# Side-chain swaps in a nanobody against a CopG family regulator

The target is a CopG family transcriptional regulator from Chloroflexota.

Target sequence: MAESGFAAIQRSQIEITIGELLLSSDYYMRESIVERLRHMIAHADPSLDISKLSEAAREELVEVGLLPEQ

Starting nanobody, numbered sequentially along the chain: QVQLQESGGGLVQAGGSLRLSCTASGRTSSIKVVGWFRQAPGKDREFVAAIAVRIDYSDNAGSVKGRFTISRDNAKNTVYLQMNSLKPEDTAVYYCAAATRSNRRFSEDYLYWGQGTQVTVSS

Backbone model:
Amino acid sequence: MAESGFAAIQRSQIEITIGELLLSSDYYMRESIVERLRHMIAHADPSLDISKLSEAAREELVEVGLLPEQ
Amino acid sequence: QVQLQESGGGLVQAGGSLRLSCTASGRTSSIKVVGWFRQAPGKDREFVAAIAVRIDYSDNAGSVKGRFTISRDNAKNTVYLQMNSLKPEDTAVYYCAAATRSNRRFSEDYLYWGQGTQVTVSS
Repeated sequence: MAESGFAAIQRSQIEITIGELLLSSDYYMRESIVERLRHMIAHADPSLDISKLSEAAREELVEVGLLPEQ
Repeated sequence: QVQLQESGGGLVQAGGSLRLSCTASGRTSSIKVVGWFRQAPGKDREFVAAIAVRIDYSDNAGSVKGRFTISRDNAKNTVYLQMNSLKPEDTAVYYCAAATRSNRRFSEDYLYWGQGTQVTVSS
């Protein structure tokens, strides 16, 4: 399935949100951002291609439990 | 170990510009955040700006918003602080610092620090 233009925008928004996570400094803020990421992934367009996320973004998603480790 | 080296400080007139550089060496792949802090004589060290170096996402202190821009060149392991519209109150020693975990404003959470570079803004 080819990634739609809408899904590519959602993927870009996930990248930005990972940046916010990396600059967060307290536990409550981090939990709020992680919950937002979970929601974004769960409601993403079905064509969204996780493999097109940056390596750094995928590593962070694995660290917080939103992607399986590989 | 990570070593950080600042450069680009100096004397500049009010309204002028400077670009500070922070070059990292050593085990740089572990760095997630680079921040800039400054300390004026008799004052506490204060946060200036930070960047998540692998995502290229940044934030600035309110006092410098719109005047300072933080950016990166990962090929050179270098982070820049572009300082425009400088004011005498920007006079300070500027430090770059690196964290291996998420961090934005809390200097105590940065593991590696440069030696500092003096910025002096004359009226």

All structures and binding effects described here are computed rather than measured.

## Y57L and R101L

The binder's Y57, in CDR2, lies against target helix residues I16, G19, E20 and L23, while R101 in CDR3 has no lasting contact. If the binder takes on Y57L and R101L, its engagement will likely be impaired. The mutant cannot be placed reliably on the target. Leucine may cover too little of the helix, though the second swap could also contribute.

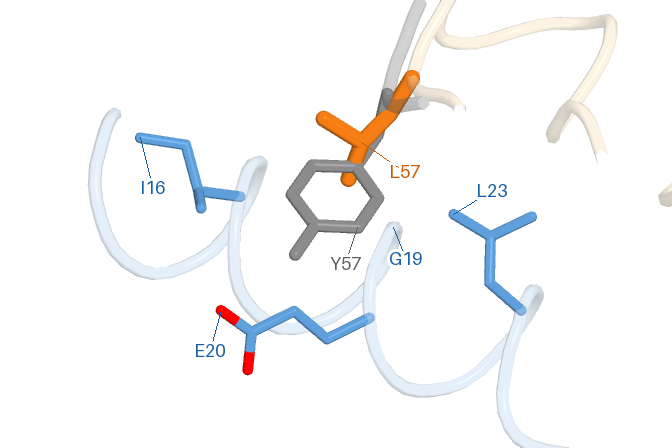
Y57L beside target I16, G19, E20 and L23, with the old side chain gray, the new one orange and target residues blue. These views use one predicted model apiece and draw its polar contacts as dashes; the description keeps to bonds found in a majority of the models.

## K32Y and S102R

K32 in CDR1 touches target L22 and forms salt bridges with E60 and E63. S102 in CDR3 also touches L22 and hydrogen-bonds to target R30. The binder is changed by K32Y and S102R, and what follows is a predicted impairment. No dependable binding geometry emerges. Tyrosine cannot form salt bridges, and arginine brings positive charge toward R30, so either could be responsible.

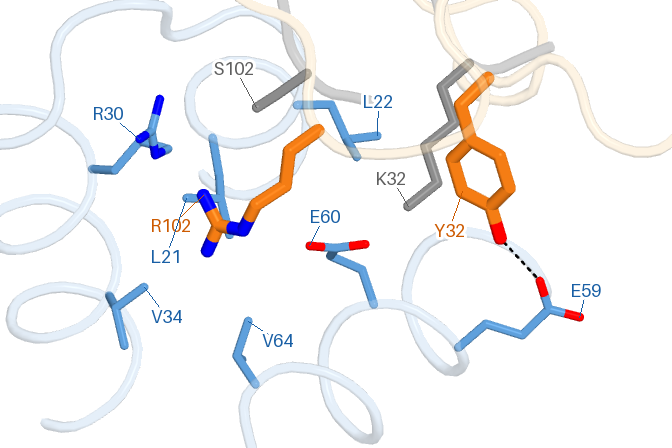
K32Y and S102R among target L21, L22, R30, E59 and E60.

## R104G

R104 in CDR3 only grazes target L23 and S25. With R104G, predicted binding improves. The glycine backbone hydrogen-bonds to S25, while the binder's I55 loses contact with target I18. Shedding a long, little-used side chain probably lets the loop settle against the target. This mutant becomes the best design so far.

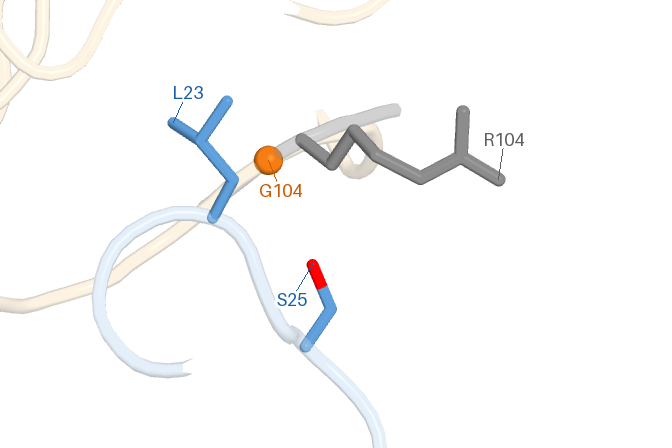
R104G near target L23 and S25.

## K32Y and A50S

K32 pairs with target E60 and E63, and A50 in CDR2 brushes target L23. If the binder takes on K32Y and A50S, its engagement will likely be severely impaired. Its position on the target becomes uncertain. Both mutants carrying Y32 fare poorly, which casts suspicion on the lost charge, although a new hydroxyl beside the nonpolar L23 may add to the cost.

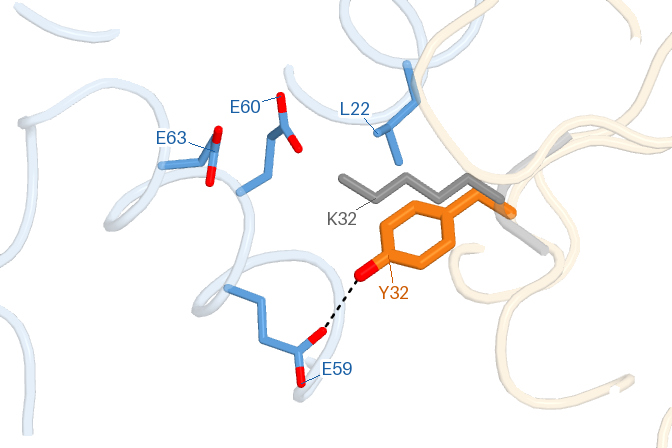
K32Y facing target L22, E59, E60 and E63.

## A50L and S102E

A50 sits at the edge of target L23, and S102 contacts target L22 and R30. A50L and S102E change the binder, and a large impairment is predicted. The complex has no trustworthy arrangement. Glutamate could in principle pair with R30, but it may be too long for this spot, or leucine may crowd the space beside L23.

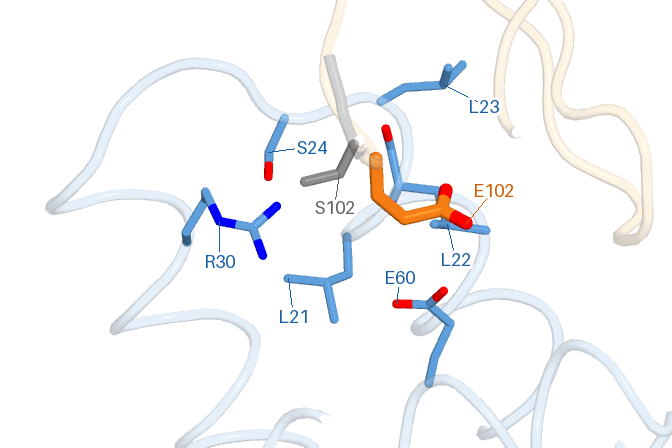
S102E near target L21, L22, L23, S24 and R30, with the mutant laid onto the earlier design's pose.

## I55S and S58D

In CDR2, I55 rests against target G19 and A57, and S58 lightly touches target L23. With I55S and S58D, predicted binding weakens sharply, and the model finds no clear placement. Glycine and alanine leave shallow places on a helix that a branched nonpolar side chain can fill. Serine probably fills them poorly, and aspartate adds charge to an already acidic target.

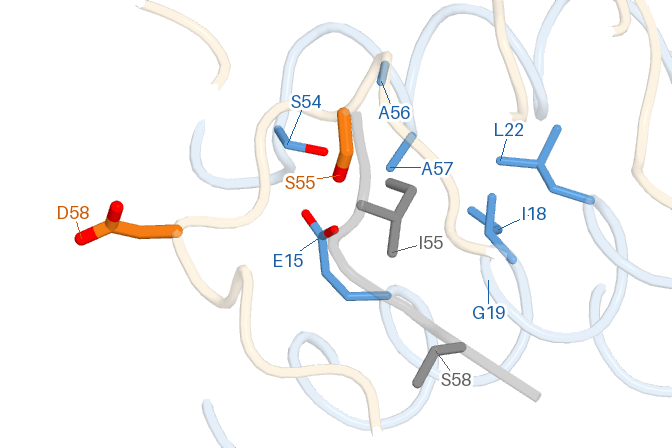
I55S and S58D with target E15, I18, G19, A56 and A57, the mutant laid onto the earlier design's pose.

## I55N and R105G

I55 covers target G19 and A57, while R105 in CDR3 makes a backbone hydrogen bond to target S25. If the binder takes on I55N and R105G, its engagement will likely be greatly impaired. Docking is unresolved. A second setback with a polar residue at 55 suggests a need for hydrophobic surface there, but glycine at 105 could also loosen CDR3.

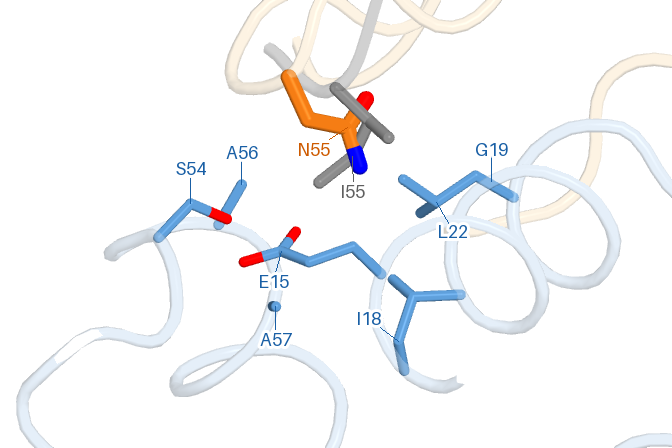
I55N among target E15, I18, G19, A56 and A57.

## V33R and Y57F

V33 in CDR1 and Y57 both lean on target L23, and the tyrosine also reaches G19 and E20. The binder is changed by V33R and Y57F, and the computed result is a large impairment. No convincing complex forms in the model. Phenylalanine removes only a hydroxyl, whereas arginine puts a long, charged group at a nonpolar contact. V33R is therefore the likelier cause on chemical grounds, though neither swap is tested alone.

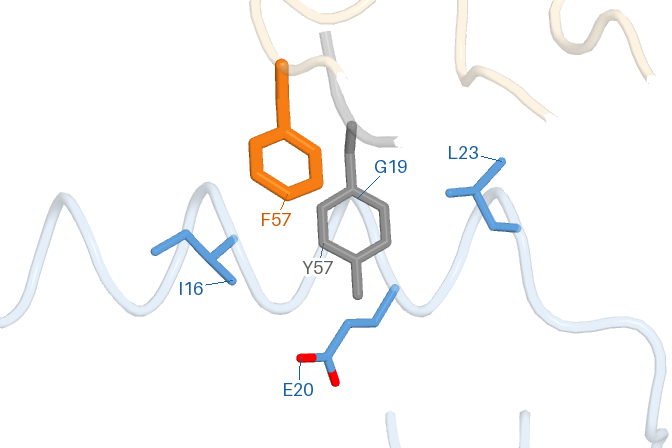
Y57F against target I16, G19, E20 and L23.

## S58K and S102D

S58 skims target L23, and S102 sits against target L22 while bonding to R30. With S58K and S102D, predicted binding weakens, leaving the binder's orientation in doubt. Arginine, glutamate and aspartate at 102 have now all accompanied losses. The site may prefer a small neutral side chain to either charge, though each of these mutants carries another swap.

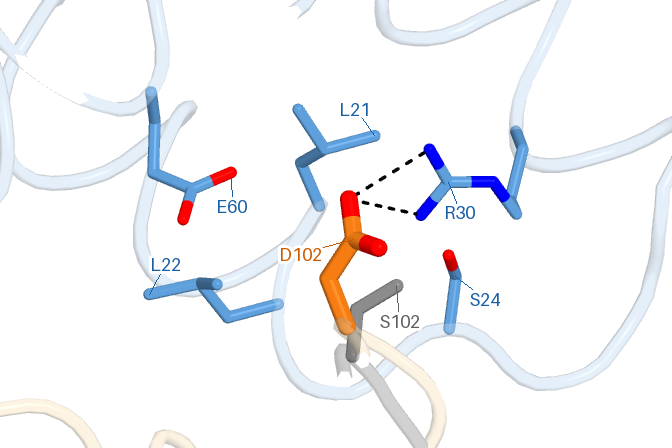
S102D near target L21, L22, S24, R30 and E60.

## A52L and Y57G

A52 in CDR2 nestles against target L22 and L23, and Y57 spans target G19, E20 and L23. If the binder takes on A52L and Y57G, its engagement will likely be badly impaired. The model cannot settle on a binding mode. Glycine removes the whole aromatic contact, and leucine may be too large for the place that alanine occupies.

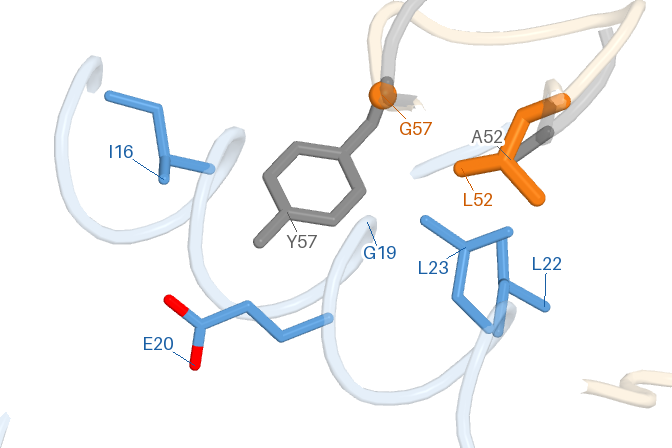
A52L and Y57G with target I16, G19, E20, L22 and L23.

## K32T

K32 lies along target L22 and E60, with its charge paired to E60 and E63. The binder is changed by K32T alone, and impairment is the predicted result. The mutant has no well-defined position on the target. This swap isolates the lysine's value: like tyrosine, threonine is uncharged, so the lost salt bridges are the most plausible explanation.

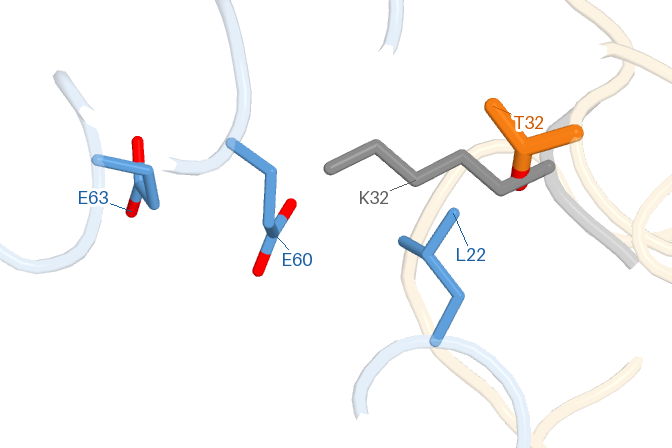
K32T opposite target L22, E60 and E63.

## A52G and Y57W

A52 meets target L22 and L23, while Y57 covers target G19, E20 and L23. With A52G and Y57W, predicted binding weakens greatly, and the placement is unreliable. Glycine gives up the methyl group facing the two leucines, and tryptophan may not fit where tyrosine does. Aromatic character at 57 is not enough to rescue this combination.

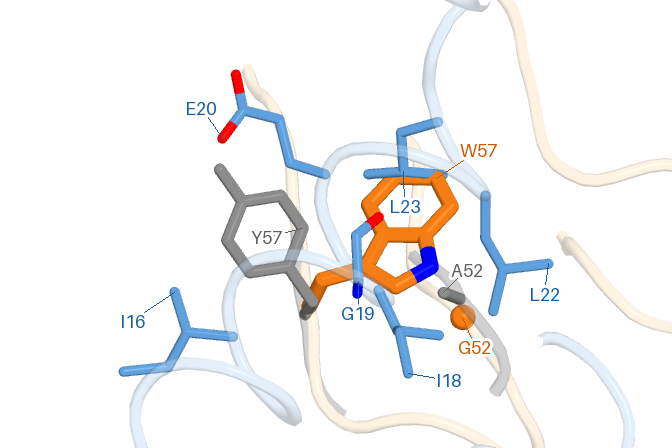
Y57W and A52G near target I16, G19, E20, L22 and L23, with the mutant laid onto the earlier design's pose.

## A52T and N103A

A52 touches target L22 and L23, and N103 in CDR3 forms a backbone-to-backbone hydrogen bond with L22. If the binder takes on A52T and N103A, its engagement will likely be greatly enhanced. T52 keeps both leucine contacts and adds target G19, while A103 retains the backbone bond.

The surrounding contacts also shift. The binder's S102 gains a hydrogen bond to the backbone of target L21, and I55 trades target G19 for I18. Target S25 bonds to the binder's D109 and loses its bond to G104 and its close contact with F106. CDR3 appears to reseat itself, but this mutant cannot show which swap is responsible. It becomes the best design so far.

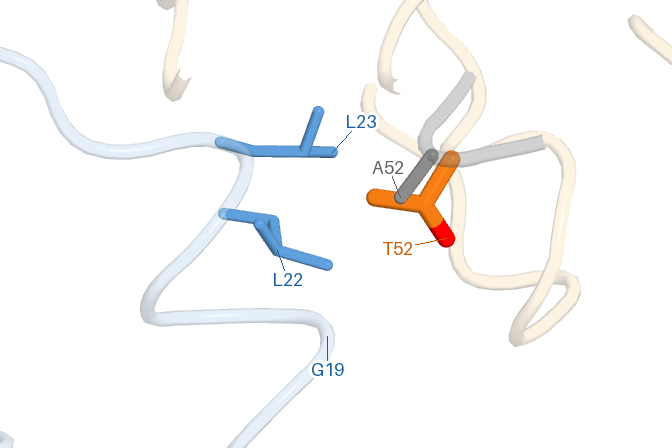
A52T against target G19, L22 and L23.

## T52W and Y57T

T52 contacts target G19, L22 and L23, and Y57 lies over target I16, G19, E20 and L23. The binder is changed by T52W and Y57T, and a severe impairment is expected. No credible pose is found. Moving the aromatic bulk from 57 to 52 probably overfills a tight site while uncovering a broad one.

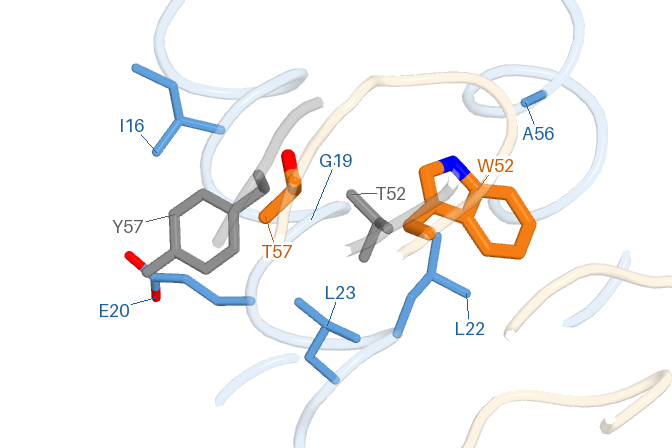
T52W and Y57T with target I16, G19, E20, L22, L23 and A56.

## I51M and F106S

I51 in CDR2 makes only glancing contact with target L23, as does F106 in CDR3 with target S25. With I51M and F106S, predicted binding improves. M51 remains marginal to L23, and S106 has no persistent target contact, so the contacts do not explain the gain. Both swaps are carried into the best design so far.

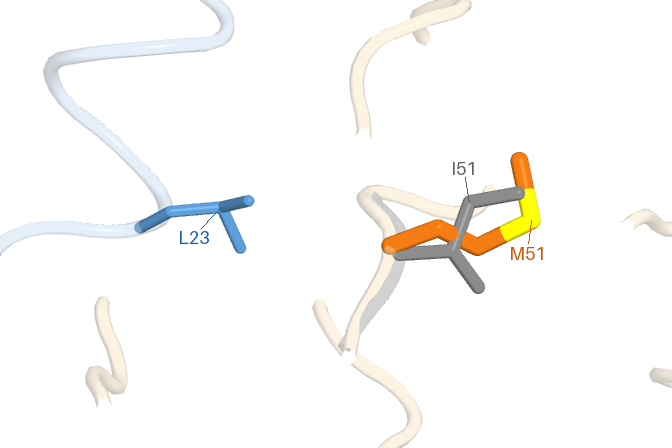
I51M near target L23.

## T52A and A103D

T52 touches target G19, L22 and L23, and A103 bonds to the backbone of L22. If the binder takes on T52A and A103D, its engagement will likely be strongly impaired. A52 touches only L22, and D103 merely grazes target L22 and S24, without the backbone bond. The binder's D109 also releases target S25. A closer contact from K32 to target E60 and a backbone bond from S102 to target R30 do not compensate. A carboxylate beside the nonpolar L22 may push the loop out of position.

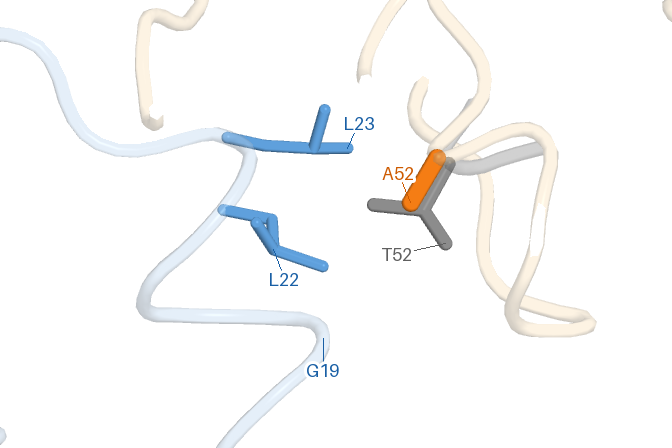
T52A beside target G19, L22 and L23.

## T52A

T52 again starts in contact with target G19, L22 and L23. The binder is changed by T52A alone, with essentially no net effect predicted. A52 keeps both leucines, while the binder's I55 shifts from target I18 to E15 and G19. The best design so far keeps its threonine.

Since either small residue serves at 52, the preceding loss points to A103D. By the same reasoning, N103A probably supplies most of the earlier large gain, although that gain arose before I51M and F106S were present.

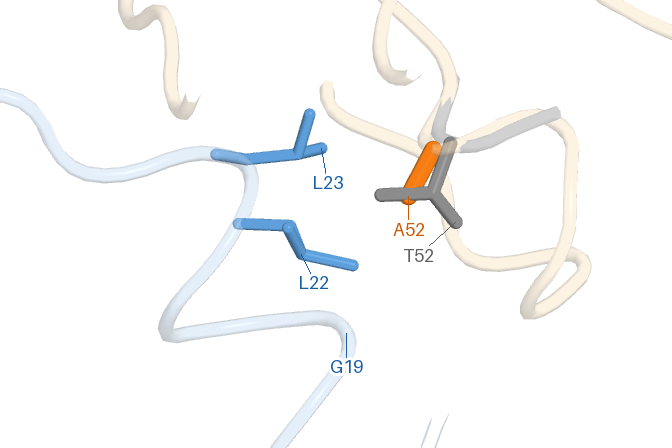
The single swap T52A with target G19, L22 and L23.

## Y57D and S102D

Y57 covers target I16, G19, E20 and L23, and S102 contacts target L22 and R30. With Y57D and S102D, predicted binding weakens drastically, and the binder cannot be positioned with any certainty. Aspartate at 57 removes the ring and puts negative charge near E20. Both changes are plausibly costly, and the swap at 102 may add to them.

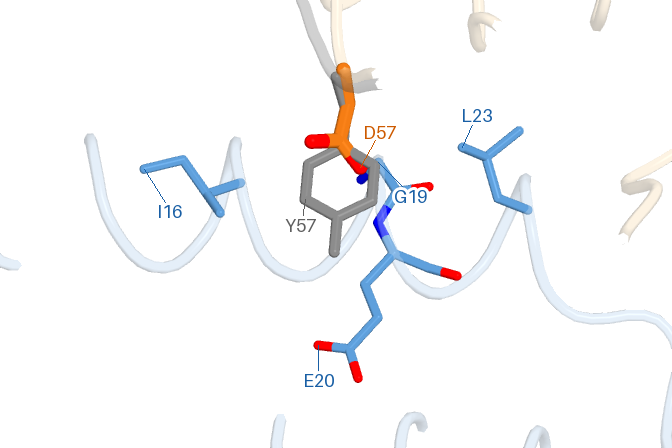
Y57D near target I16, G19, E20 and L23, with the mutant laid onto the earlier design's pose.

## D59P and A103G

The binder's D59, in CDR2, just reaches target L23, and A103 holds the backbone bond to target L22. If the binder takes on D59P and A103G, its engagement will likely be greatly impaired. G103 keeps that bond, but P59 has no stable contact. In CDR2, I55 loses target I18, and Y57 loses target G19 and E20. In CDR1, K32 and V33 close in on target L22, and K32 on E60. Proline may distort CDR2, or glycine may make CDR3 too flexible. Either way, the backbone bond alone appears insufficient.

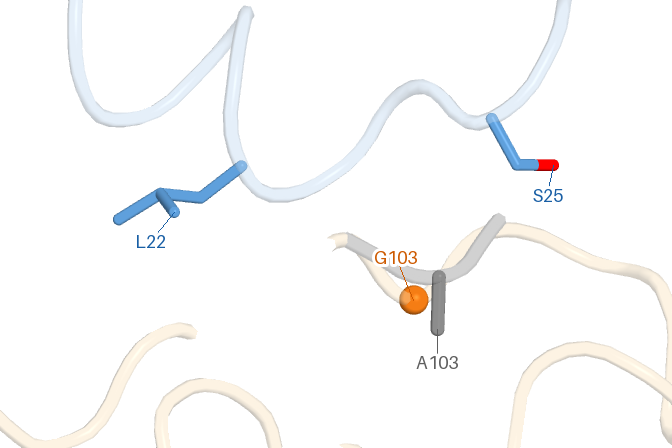
A103G near target L22 and S25.

## What the target wants from a binder

The best design overall carries I51M, A52T, N103A, R104G and F106S. It is predicted to bind far better than the starting nanobody, with a confidently modelled interface.

Final sequence: QVQLQESGGGLVQAGGSLRLSCTASGRTSSIKVVGWFRQAPGKDREFVAAMTVRIDYSDNAGSVKGRFTISRDNAKNTVYLQMNSLKPEDTAVYYCAAATRSAGRSSEDYLYWGQGTQVTVSS

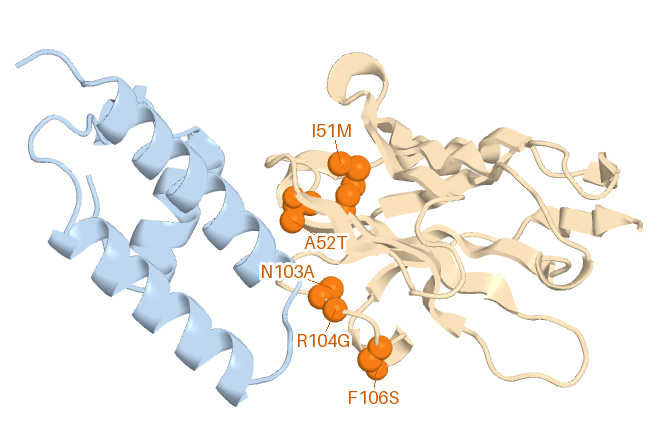
The final complex, with the target pale blue, the binder pale orange and side chains that differ from the start shown as orange spheres.

The predictions favor a close, largely nonpolar fit around target G19, L22 and L23. On the binder, that means valine at 33, a small residue such as threonine or alanine at 52, and tyrosine at 57 across the helix. The hydrophobic I55 adds cover over target I18, A56 and A57. Every mutant altering 33, 55 or 57 fares worse, although always with a second swap present.

Positive charge is favored opposite the target's acidic helix. The binder's K32 pairs with target E60 and E63, and its value is shown by a single swap. The binder's R54 pairs with target E59 but is never varied.

In CDR3, the predictions favor compact side chains: serine at 102 to bond with target R30, alanine at 103 with its backbone bonded to target L22, and glycine at 104. The binder's D109 completes this edge by bonding to target S25.

The changes to avoid, on these predictions, are removing the charge at 32 and placing aspartate at 103. The paired swaps also argue, less directly, against bulk at 52, polar residues at 55, replacing Y57, and charge at 33 or 102.